# Binding a RecJ OB domain: water-shy patches beside charged side chains

How can one small protein cover a greasy surface while also accommodating the charges around it? That is the problem at this site on a RecJ OB domain-containing protein from a Bacteroidota bacterium, where valines, leucines and a phenylalanine lie beside arginines, a lysine and a glutamate.

Target sequence: MDDQNQIVLRDNHGSETCLVVDSAVPVSSHQLELADLIDSLEPVIELIPQYREFSVPGEKSRGLYLGTTVITKKTEDGAVFLTAVQWLEKPHLWLNAGVTLVRALESIEPNSAIEIEFLGLKGRVKLYQVRLLA

Starting minibinder, 93 residues: SEEKVAFLRNFLAKLKAGTATREDKWDAFLFILENLADDVDDDGFYDDLNYSMQYGYNPPPGISPEERAKILARFVRFHERVLEKYKEKIAAQ

Predicted structure:
Amino acid sequence: MDDQNQIVLRDNHGSETCLVVDSAVPVSSHQLELADLIDSLEPVIELIPQYREFSVPGEKSRGLYLGTTVITKKTEDGAVFLTAVQWLEKPHLWLNAGVTLVRALESIEPNSAIEIEFLGLKGRVKLYQVRLLA
Amino acid sequence: SEEKVAFLRNFLAKLKAGTATREDKWDAFLFILENLADDVDDDGFYDDLNYSMQYGYNPPPGISPEERAKILARFVRFHERVLEKYKEKIAAQ
Repeated sequence: MDDQNQIVLRDNHGSETCLVVDSAVPVSSHQLELADLIDSLEPVIELIPQYREFSVPGEKSRGLYLGTTVITKKTEDGAVFLTAVQWLEKPHLWLNAGVTLVRALESIEPNSAIEIEFLGLKGRVKLYQVRLLA
Repeated sequence: SEEKVAFLRNFLAKLKAGTATREDKWDAFLFILENLADDVDDDGFYDDLNYSMQYGYNPPPGISPEERAKILARFVRFHERVLEKYKEKIAAQ
């Protein structure tokens, strides 16, 4: 039979599993050239949002404001649902649920260019300055 | 001052009556920032402030009625403590 359609998987105990591939898509020389380039490419946008922490007063983030969303934070007492703001600072898709930041962006339209500056703490509360960019 | 104590009492009454608006809640948060945040170094207070920031002042959607009642009860108790802390602050001055 045709061994080209078989993939052998070996576990830690030396056992083998053989998978049969019914058909394979031909690969062009152009597709092979593109595959070789992948290691040199940079991501354009991360598709999974990341939480943006601010820790140093004066720290800034600039991007395209995308509006609010709801995120889930797991705690030892169960799931917590928070309103968060979302903005795109390529390649990152940022989130932050700080109440002062969410409130500061409340009146700002999505698709606005913004700058967020971390101002530091008042007591233990993080404070932010938001600016529209033109 | 008497005006600030009255503000806190009025807000607390609105919370208990279920008539506190979103703006009422935000004004109470700003009150805490302006009048208490730098003066209180109490882990219990900040635990409740953090809880209030997550659920009270800007609550997320989709909270069950049972969870909403627990949130409100804790939010009310926190603002009772805010009133107490503020009275302690002005009495020490």

All structures and binding effects here are computed by a model, not measured. Each candidate mutates the binder and is compared with the running best, initially the starting design.

## Arginine 22 to lysine

Q: Should we prioritize arginine 22 to lysine?

A: There is no particular reason to; predicted binding is about unchanged. Arg22, in helix 2, forms a salt bridge with the target's Glu106 but sits near its like-charged Arg103. Lysine keeps the bridge and loses that close approach, to no evident benefit. Arg22 stays.

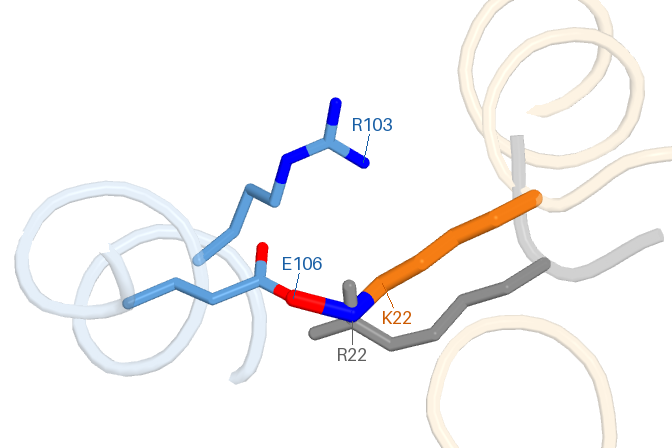
Arginine 22 to lysine beside the target's Arg103 and Glu106, with the old side chain gray, the new one orange and target residues blue. Throughout, dashed lines are the polar contacts of just the one model drawn; a bond that most other predictions lack is treated as absent in the text.

## Aspartate 38 to leucine, glutamine 54 to glycine

Q: What happens to binding with aspartate 38 to leucine plus glutamine 54 to glycine?

A: It is predicted to fall, and the model cannot place the binder reliably. Asp38, in helix 2, pairs with the target's Lys122 and hydrogen-bonds to its Gly123 backbone; leucine's side chain can do neither. Glycine removes the helix 3 side chain resting on the target's Leu82. Either loss could be responsible.

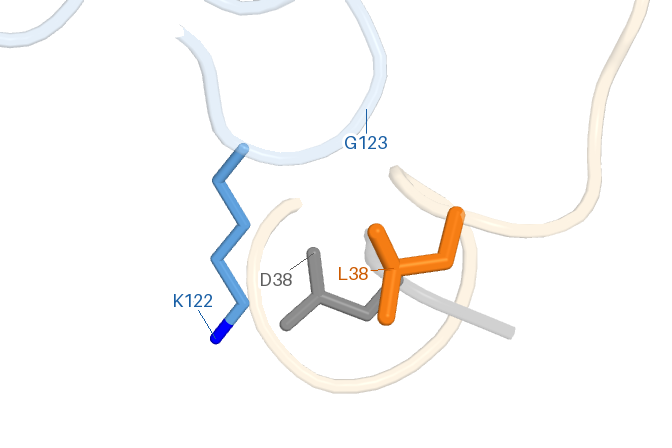
Aspartate 38 to leucine, with the target's Lys122 and Gly123.

## Leucine 33 to phenylalanine

Q: Which direction does binding move with leucine 33 to phenylalanine?

A: Sharply downward in the prediction, with no dependable bound structure. Leu33, in helix 2, lies against the target's Val125. Phenylalanine is also hydrophobic, so shape probably matters here along with greasiness.

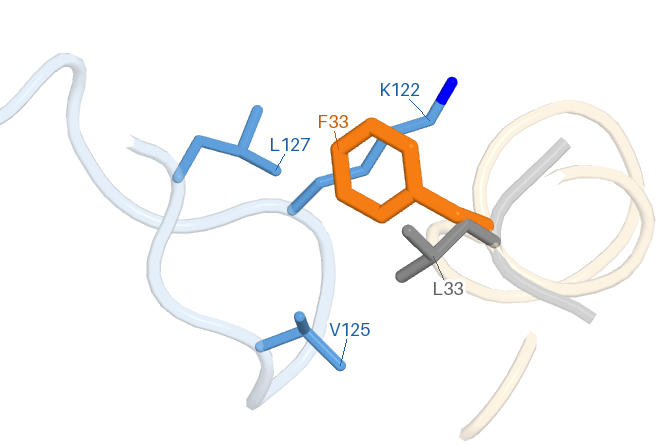
Leucine 33 to phenylalanine, with the target's Lys122, Val125 and Leu127.

## Tyrosine 46 to alanine

Q: What's the verdict on tyrosine 46 to alanine?

A: Very unfavorable: predicted binding is much weaker and the binder's position uncertain. Tyr46, in helix 3, covers the target's Gly123 and Arg124 and hydrogen-bonds to the latter's backbone. A methyl group presumably cannot replace that broad contact.

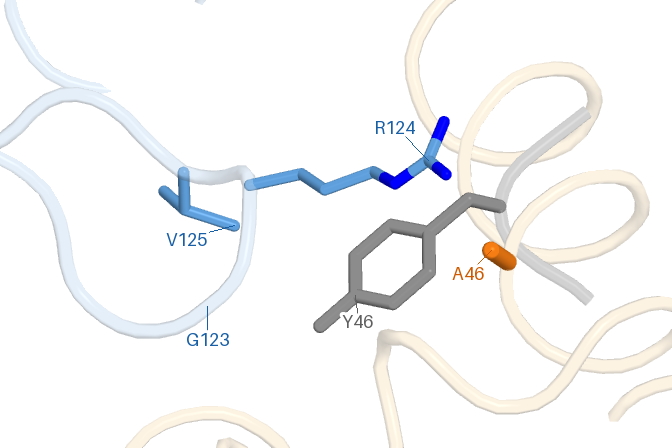
Tyrosine 46 to alanine, with the target's Gly123, Arg124 and Val125.

## Tyrosine 55 to glutamine

Q: Does tyrosine 55 to glutamine make a weaker binder?

A: No, a stronger one by prediction. Tyr55, in helix 3, touches the target's Val80. Glutamine keeps that contact, reaches the target's Phe81 and hydrogen-bonds to its backbone, suggesting that a flexible amide suits this strand. Elsewhere, binder Tyr57 and Asn58 gain hydrogen bonds to the target's Arg103 and Thr83, respectively, while binder Tyr46 loses its own. This becomes the running best.

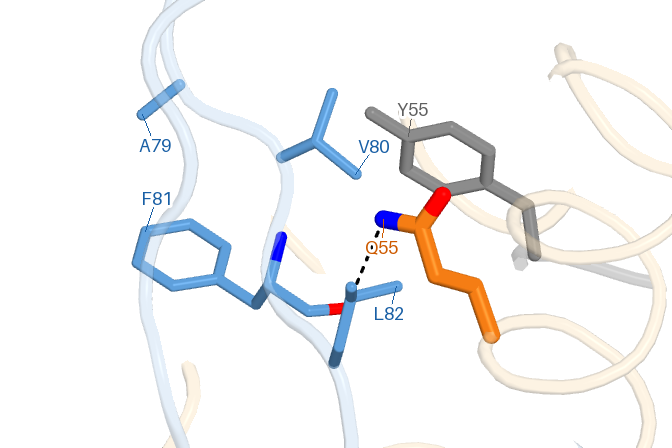
Tyrosine 55 to glutamine, with the target's Ala79, Val80, Phe81 and Leu82.

## Glycine 44 to serine, isoleucine 63 to leucine

Q: Should glycine 44 to serine plus isoleucine 63 to leucine be avoided?

A: No, the pair raises predicted binding and is carried forward. Position 44, in helix 3, makes no lasting target contact either way. The loop mutation at 63 gives up contact with the target's Phe81, and binder Asn58 loses its hydrogen bond. The contacts do not explain the gain, and neither mutation can be credited alone.

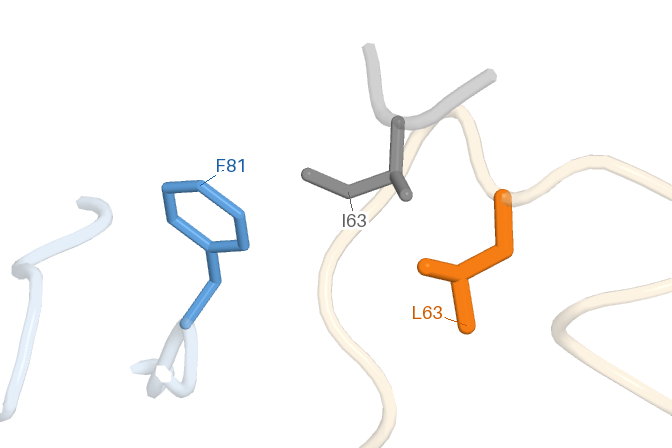
Isoleucine 63 to leucine, with the target's Phe81.

## Asparagine 58 to phenylalanine

Q: Does asparagine 58 to phenylalanine deserve priority?

A: No; predicted binding falls steeply. The loop residue Asn58 only grazes the target's Thr83 and Val102, whereas phenylalanine presses against both and against its Val99. However, binder Gln55 leaves the target's Val80, and binder Tyr57 shifts from Val99 onto Arg103. The ring may displace its neighbors.

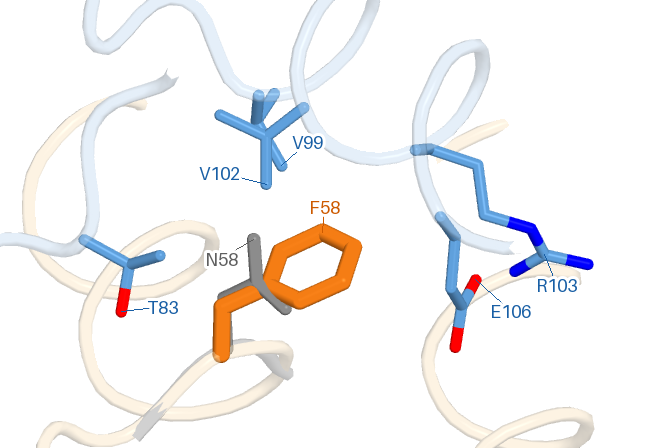
Asparagine 58 to phenylalanine, with the target's Thr83, Val99, Val102, Arg103 and Glu106.

## Glutamine 54 to asparagine

Q: What happens to binding with glutamine 54 to asparagine?

A: It is expected to go down. The shorter amide still touches the target's Leu82 and adds hydrogen bonds to its Thr83 and Ala97 backbones. Binder Tyr51 gains contacts too, but binder Tyr57 leaves the target's Val99. Perhaps the new bonds come at the cost of helix 3's fit.

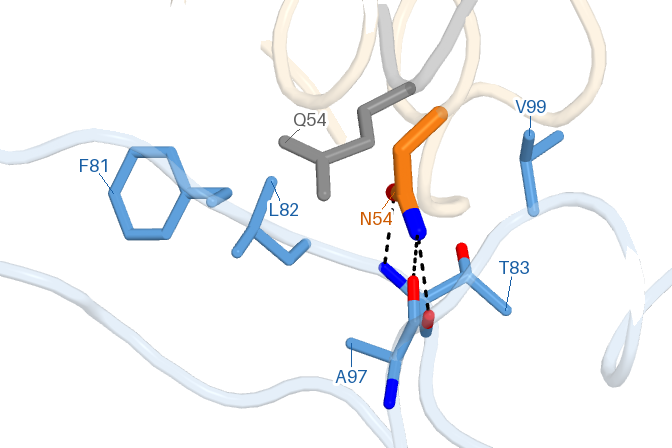
Glutamine 54 to asparagine, with the target's Phe81, Leu82, Thr83, Ala97 and Val99.

## Glutamate 34 to aspartate, aspartate 42 to leucine

Q: Which way does binding move with glutamate 34 to aspartate plus aspartate 42 to leucine?

A: Far downward, the model predicts. Position 34, in helix 2, goes from brushing the target's Lys122 to forming a salt bridge with it. Loop position 42 loses its charge and its faint contact with the target's Arg124. Binder Asp38 and Asp41 also lose their bridges to those two residues, so the charge network seems disrupted overall.

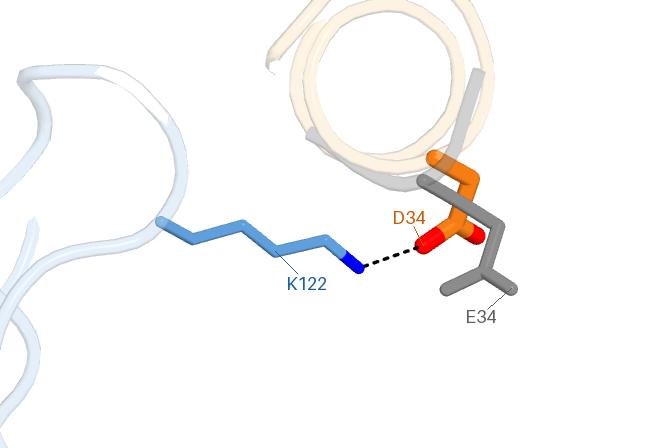
Glutamate 34 to aspartate, with the target's Lys122.

## Glutamate 34 to aspartate

Q: What's the verdict on glutamate 34 to aspartate alone?

A: Indifferent: predicted binding hardly changes, and Glu34 stays. Either acid only skims the target's Lys122, and binder Asp38 loses a backbone hydrogen bond as binder Gln54 gains one. The previous drop therefore points to Leu42, alone or in combination.

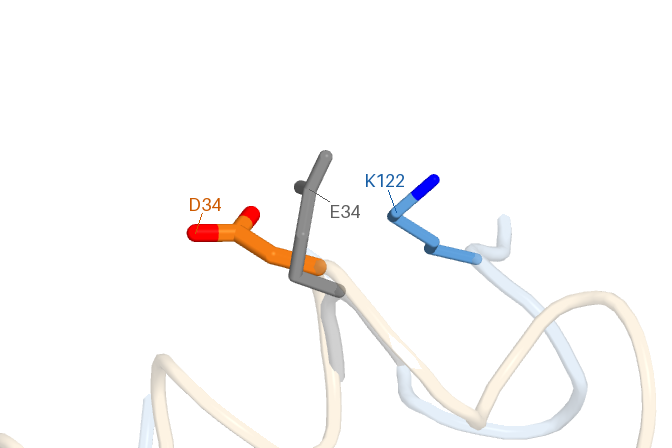
Glutamate 34 to aspartate as a single mutation, with the target's Lys122.

## Leucine 33 to asparagine, aspartate 38 to glycine

Q: Does leucine 33 to asparagine plus aspartate 38 to glycine weaken the binder?

A: Yes, greatly, according to the model, which finds no convincing complex. Asparagine puts a polar group where leucine meets the target's Val125, while glycine removes the acid that holds its Lys122 and Gly123. Their effects cannot be separated.

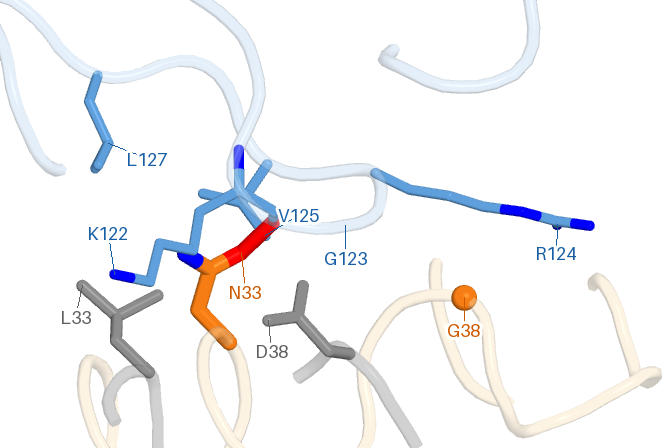
Leucine 33 to asparagine and aspartate 38 to glycine, with the target's Lys122 through Val125 and Leu127.

## Aspartate 42 to alanine

Q: Should aspartate 42 to alanine be avoided?

A: Yes, predicted binding drops, although binder Tyr57 gains a hydrogen bond to the target's Glu106. Alanine, like leucine, loses the glancing contact with the target's Arg124. Asp42 may help through longer-range attraction or by shaping its loop.

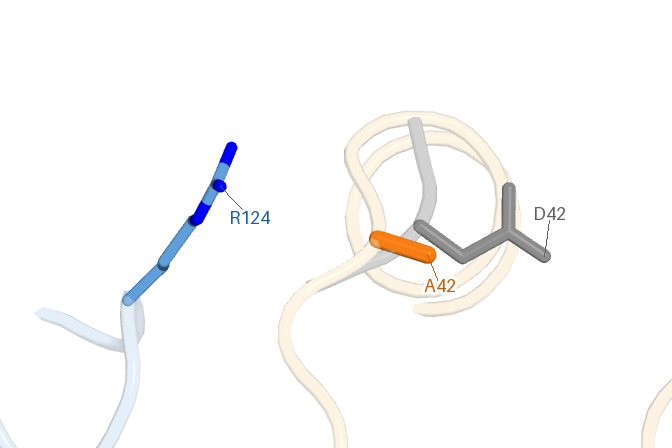
Aspartate 42 to alanine, with the target's Arg124.

## Aspartate 38 to tryptophan, proline 60 to valine

Q: Should we prioritize aspartate 38 to tryptophan plus proline 60 to valine?

A: No; computed binding is far weaker. Tryptophan still touches the target's Lys122 but forfeits the salt bridge and hydrogen bond. Valine extends position 60's contact from the target's Phe81 to its Val70 and Leu82, yet removes proline's restraint on the loop. Either cost might outweigh the added packing.

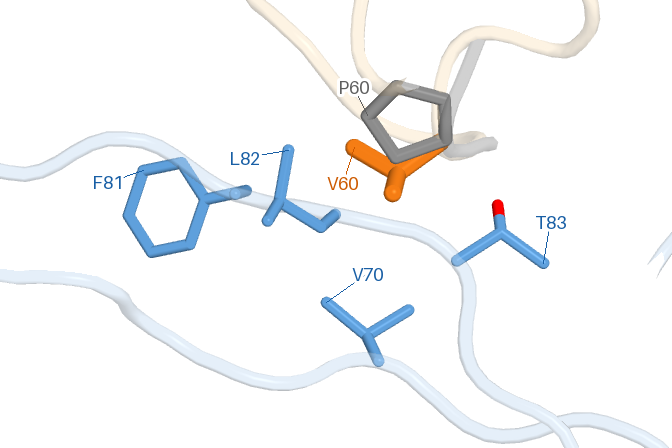
Proline 60 to valine, with the target's Val70, Phe81, Leu82 and Thr83.

## Alanine 37 to aspartate, tyrosine 57 to phenylalanine

Q: What happens with alanine 37 to aspartate plus tyrosine 57 to phenylalanine?

A: Predicted binding plunges. Asp37, in helix 2, touches the target's Lys122 as alanine does, without forming a salt bridge. Phe57, in helix 3, stays on the target's Val99 and leans on its Arg103, but lacks the hydroxyl that bonds to that arginine. Binder Asp38 also loses its hydrogen bond and Asp41 its salt bridge. Both mutations remain suspects.

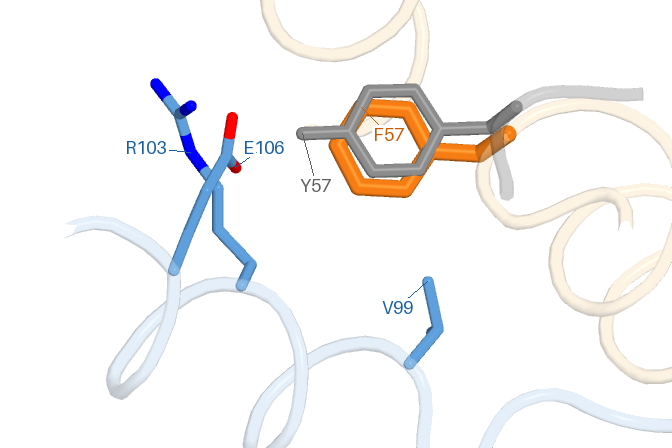
Tyrosine 57 to phenylalanine, with the target's Val99, Arg103 and Glu106.

## Tyrosine 57 to asparagine

Q: Which direction does binding move with tyrosine 57 to asparagine?

A: Downward, by prediction. Asparagine keeps contact with the target's Val99 but loses the bond to its Arg103, and binder Met53 slips off Val99, although other contacts form. Tyrosine's combination of reach and a polar tip probably matters.

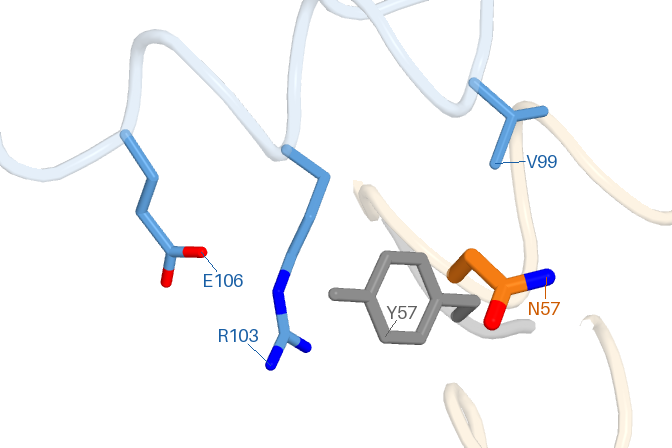
Tyrosine 57 to asparagine, with the target's Val99, Arg103 and Glu106.

## Glutamine 54 to isoleucine

Q: What's the verdict on glutamine 54 to isoleucine?

A: Unfavorable: modelled binding is weaker. Both side chains meet the target's Leu82, and binder Tyr57 even gains a bond to its Glu106, so the contacts offer no explanation. Glutamine's length and flexibility may fit better than either isoleucine or asparagine.

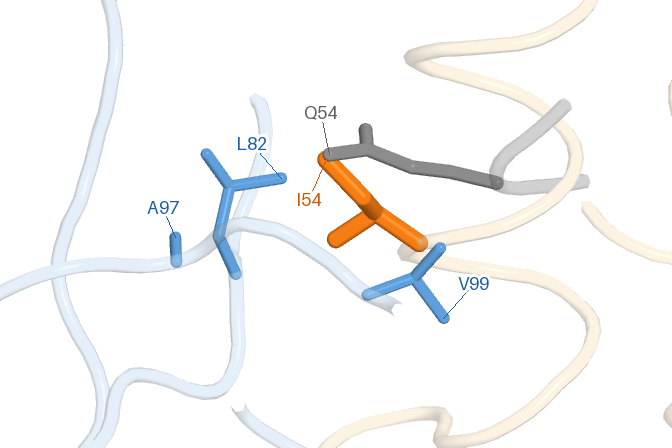
Glutamine 54 to isoleucine, with the target's Leu82, Ala97 and Val99.

## Leucine 33 to glutamine

Q: Does leucine 33 to glutamine make a weaker binder?

A: Yes, much weaker in the prediction, with no trustworthy docking. An amide is a poor partner for the target's Val125. Together with the phenylalanine result, this suggests a pocket suited to a nonpolar side chain of leucine's size.

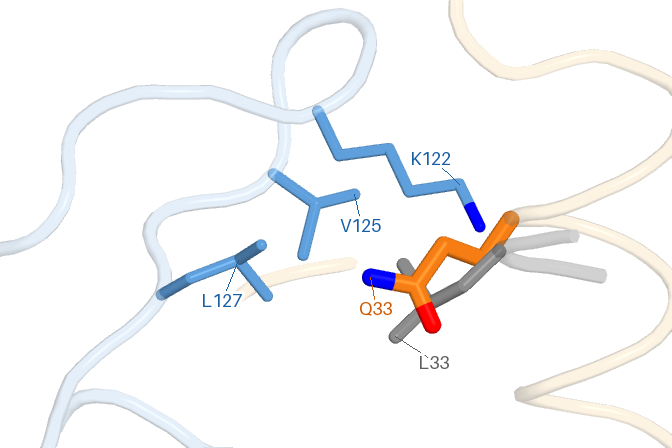
Leucine 33 to glutamine, with the target's Lys122, Val125 and Leu127.

## Lysine 85 to leucine

Q: Should lysine 85 to leucine be avoided?

A: No, it boosts predicted binding and joins the running best. Neither side chain at this helix 4 position holds a target contact, though binder Leu33 now also touches the target's Lys122. The effect is presumably indirect, perhaps through a steadier binder fold.

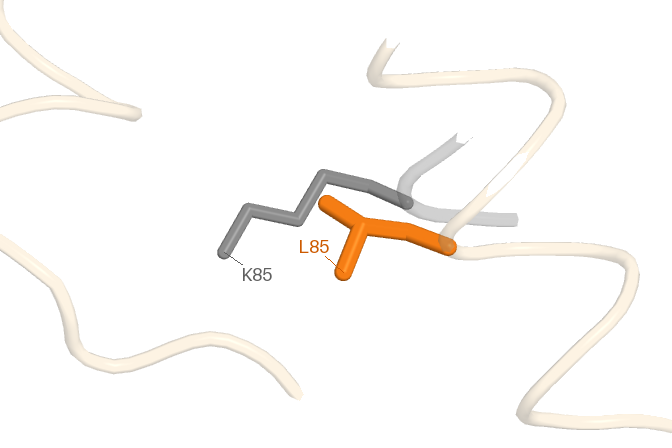
Lysine 85 to leucine, with no target residue near enough to draw.

## Glutamine 54 to asparagine, with Leu85 present

Q: Should we prioritize glutamine 54 to asparagine in this background?

A: No; predicted binding falls a long way. Asparagine again keeps the target's Leu82 and bonds to its Thr83 and Ala97 backbones. Despite other new contacts, binder Leu33 leaves the target's Lys122 and binder Tyr46 loses its restored bond to the target's Arg124. Once more, local bonds may come at the expense of overall fit.

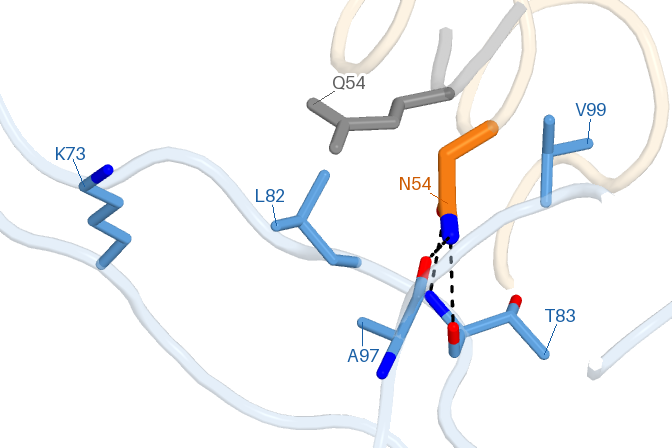
Glutamine 54 to asparagine, with the target's Lys73, Leu82, Thr83, Ala97 and Val99.

## What this target wants

The overall best carries glycine 44 to serine, tyrosine 55 to glutamine, isoleucine 63 to leucine and lysine 85 to leucine. Its interface is modelled with confidence, and its predicted binding is far better than the starting design's.

Final sequence: SEEKVAFLRNFLAKLKAGTATREDKWDAFLFILENLADDVDDDSFYDDLNYSMQQGYNPPPGLSPEERAKILARFVRFHERVLELYKEKIAAQ

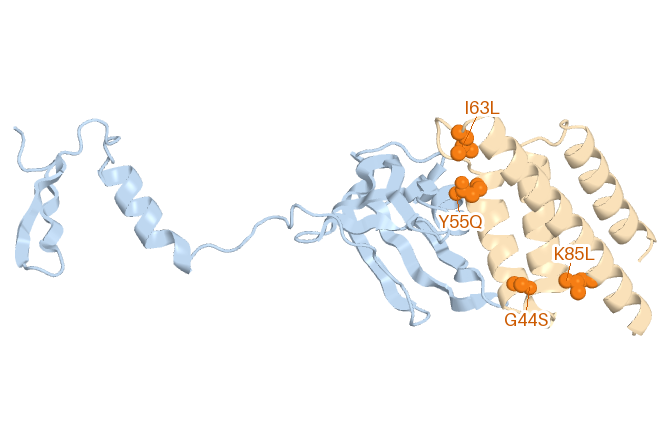
The final complex, with the target pale blue, the binder pale orange and the mutated side chains as orange spheres.

The predictions favor leucine at binder position 33 against the target's Val125, and tyrosine at 46 over its Gly123 and Arg124. They favor keeping the binder's acids at 38, 41, 42 and 43 around the target's Lys122 and Arg124, although only Asp42 is mutated alone. In helix 3, they favor glutamine at 54 on the target's Leu82, glutamine at 55 for its Phe81 backbone, and tyrosine at 57 spanning its Val99 and Arg103.

Binder Trp26, Phe29 and Met53 cover the target's helix, and Glu23 pairs with its Arg103, but these go untested. Arginine or lysine serves at binder position 22, opposite the target's Glu106.

The predictions argue against a ring or polar group at 33, a ring at 58, truncating Tyr46 and stripping charge from the acidic loop. They also warn that added contacts can accompany a poorer overall fit, while mutations away from the interface can help.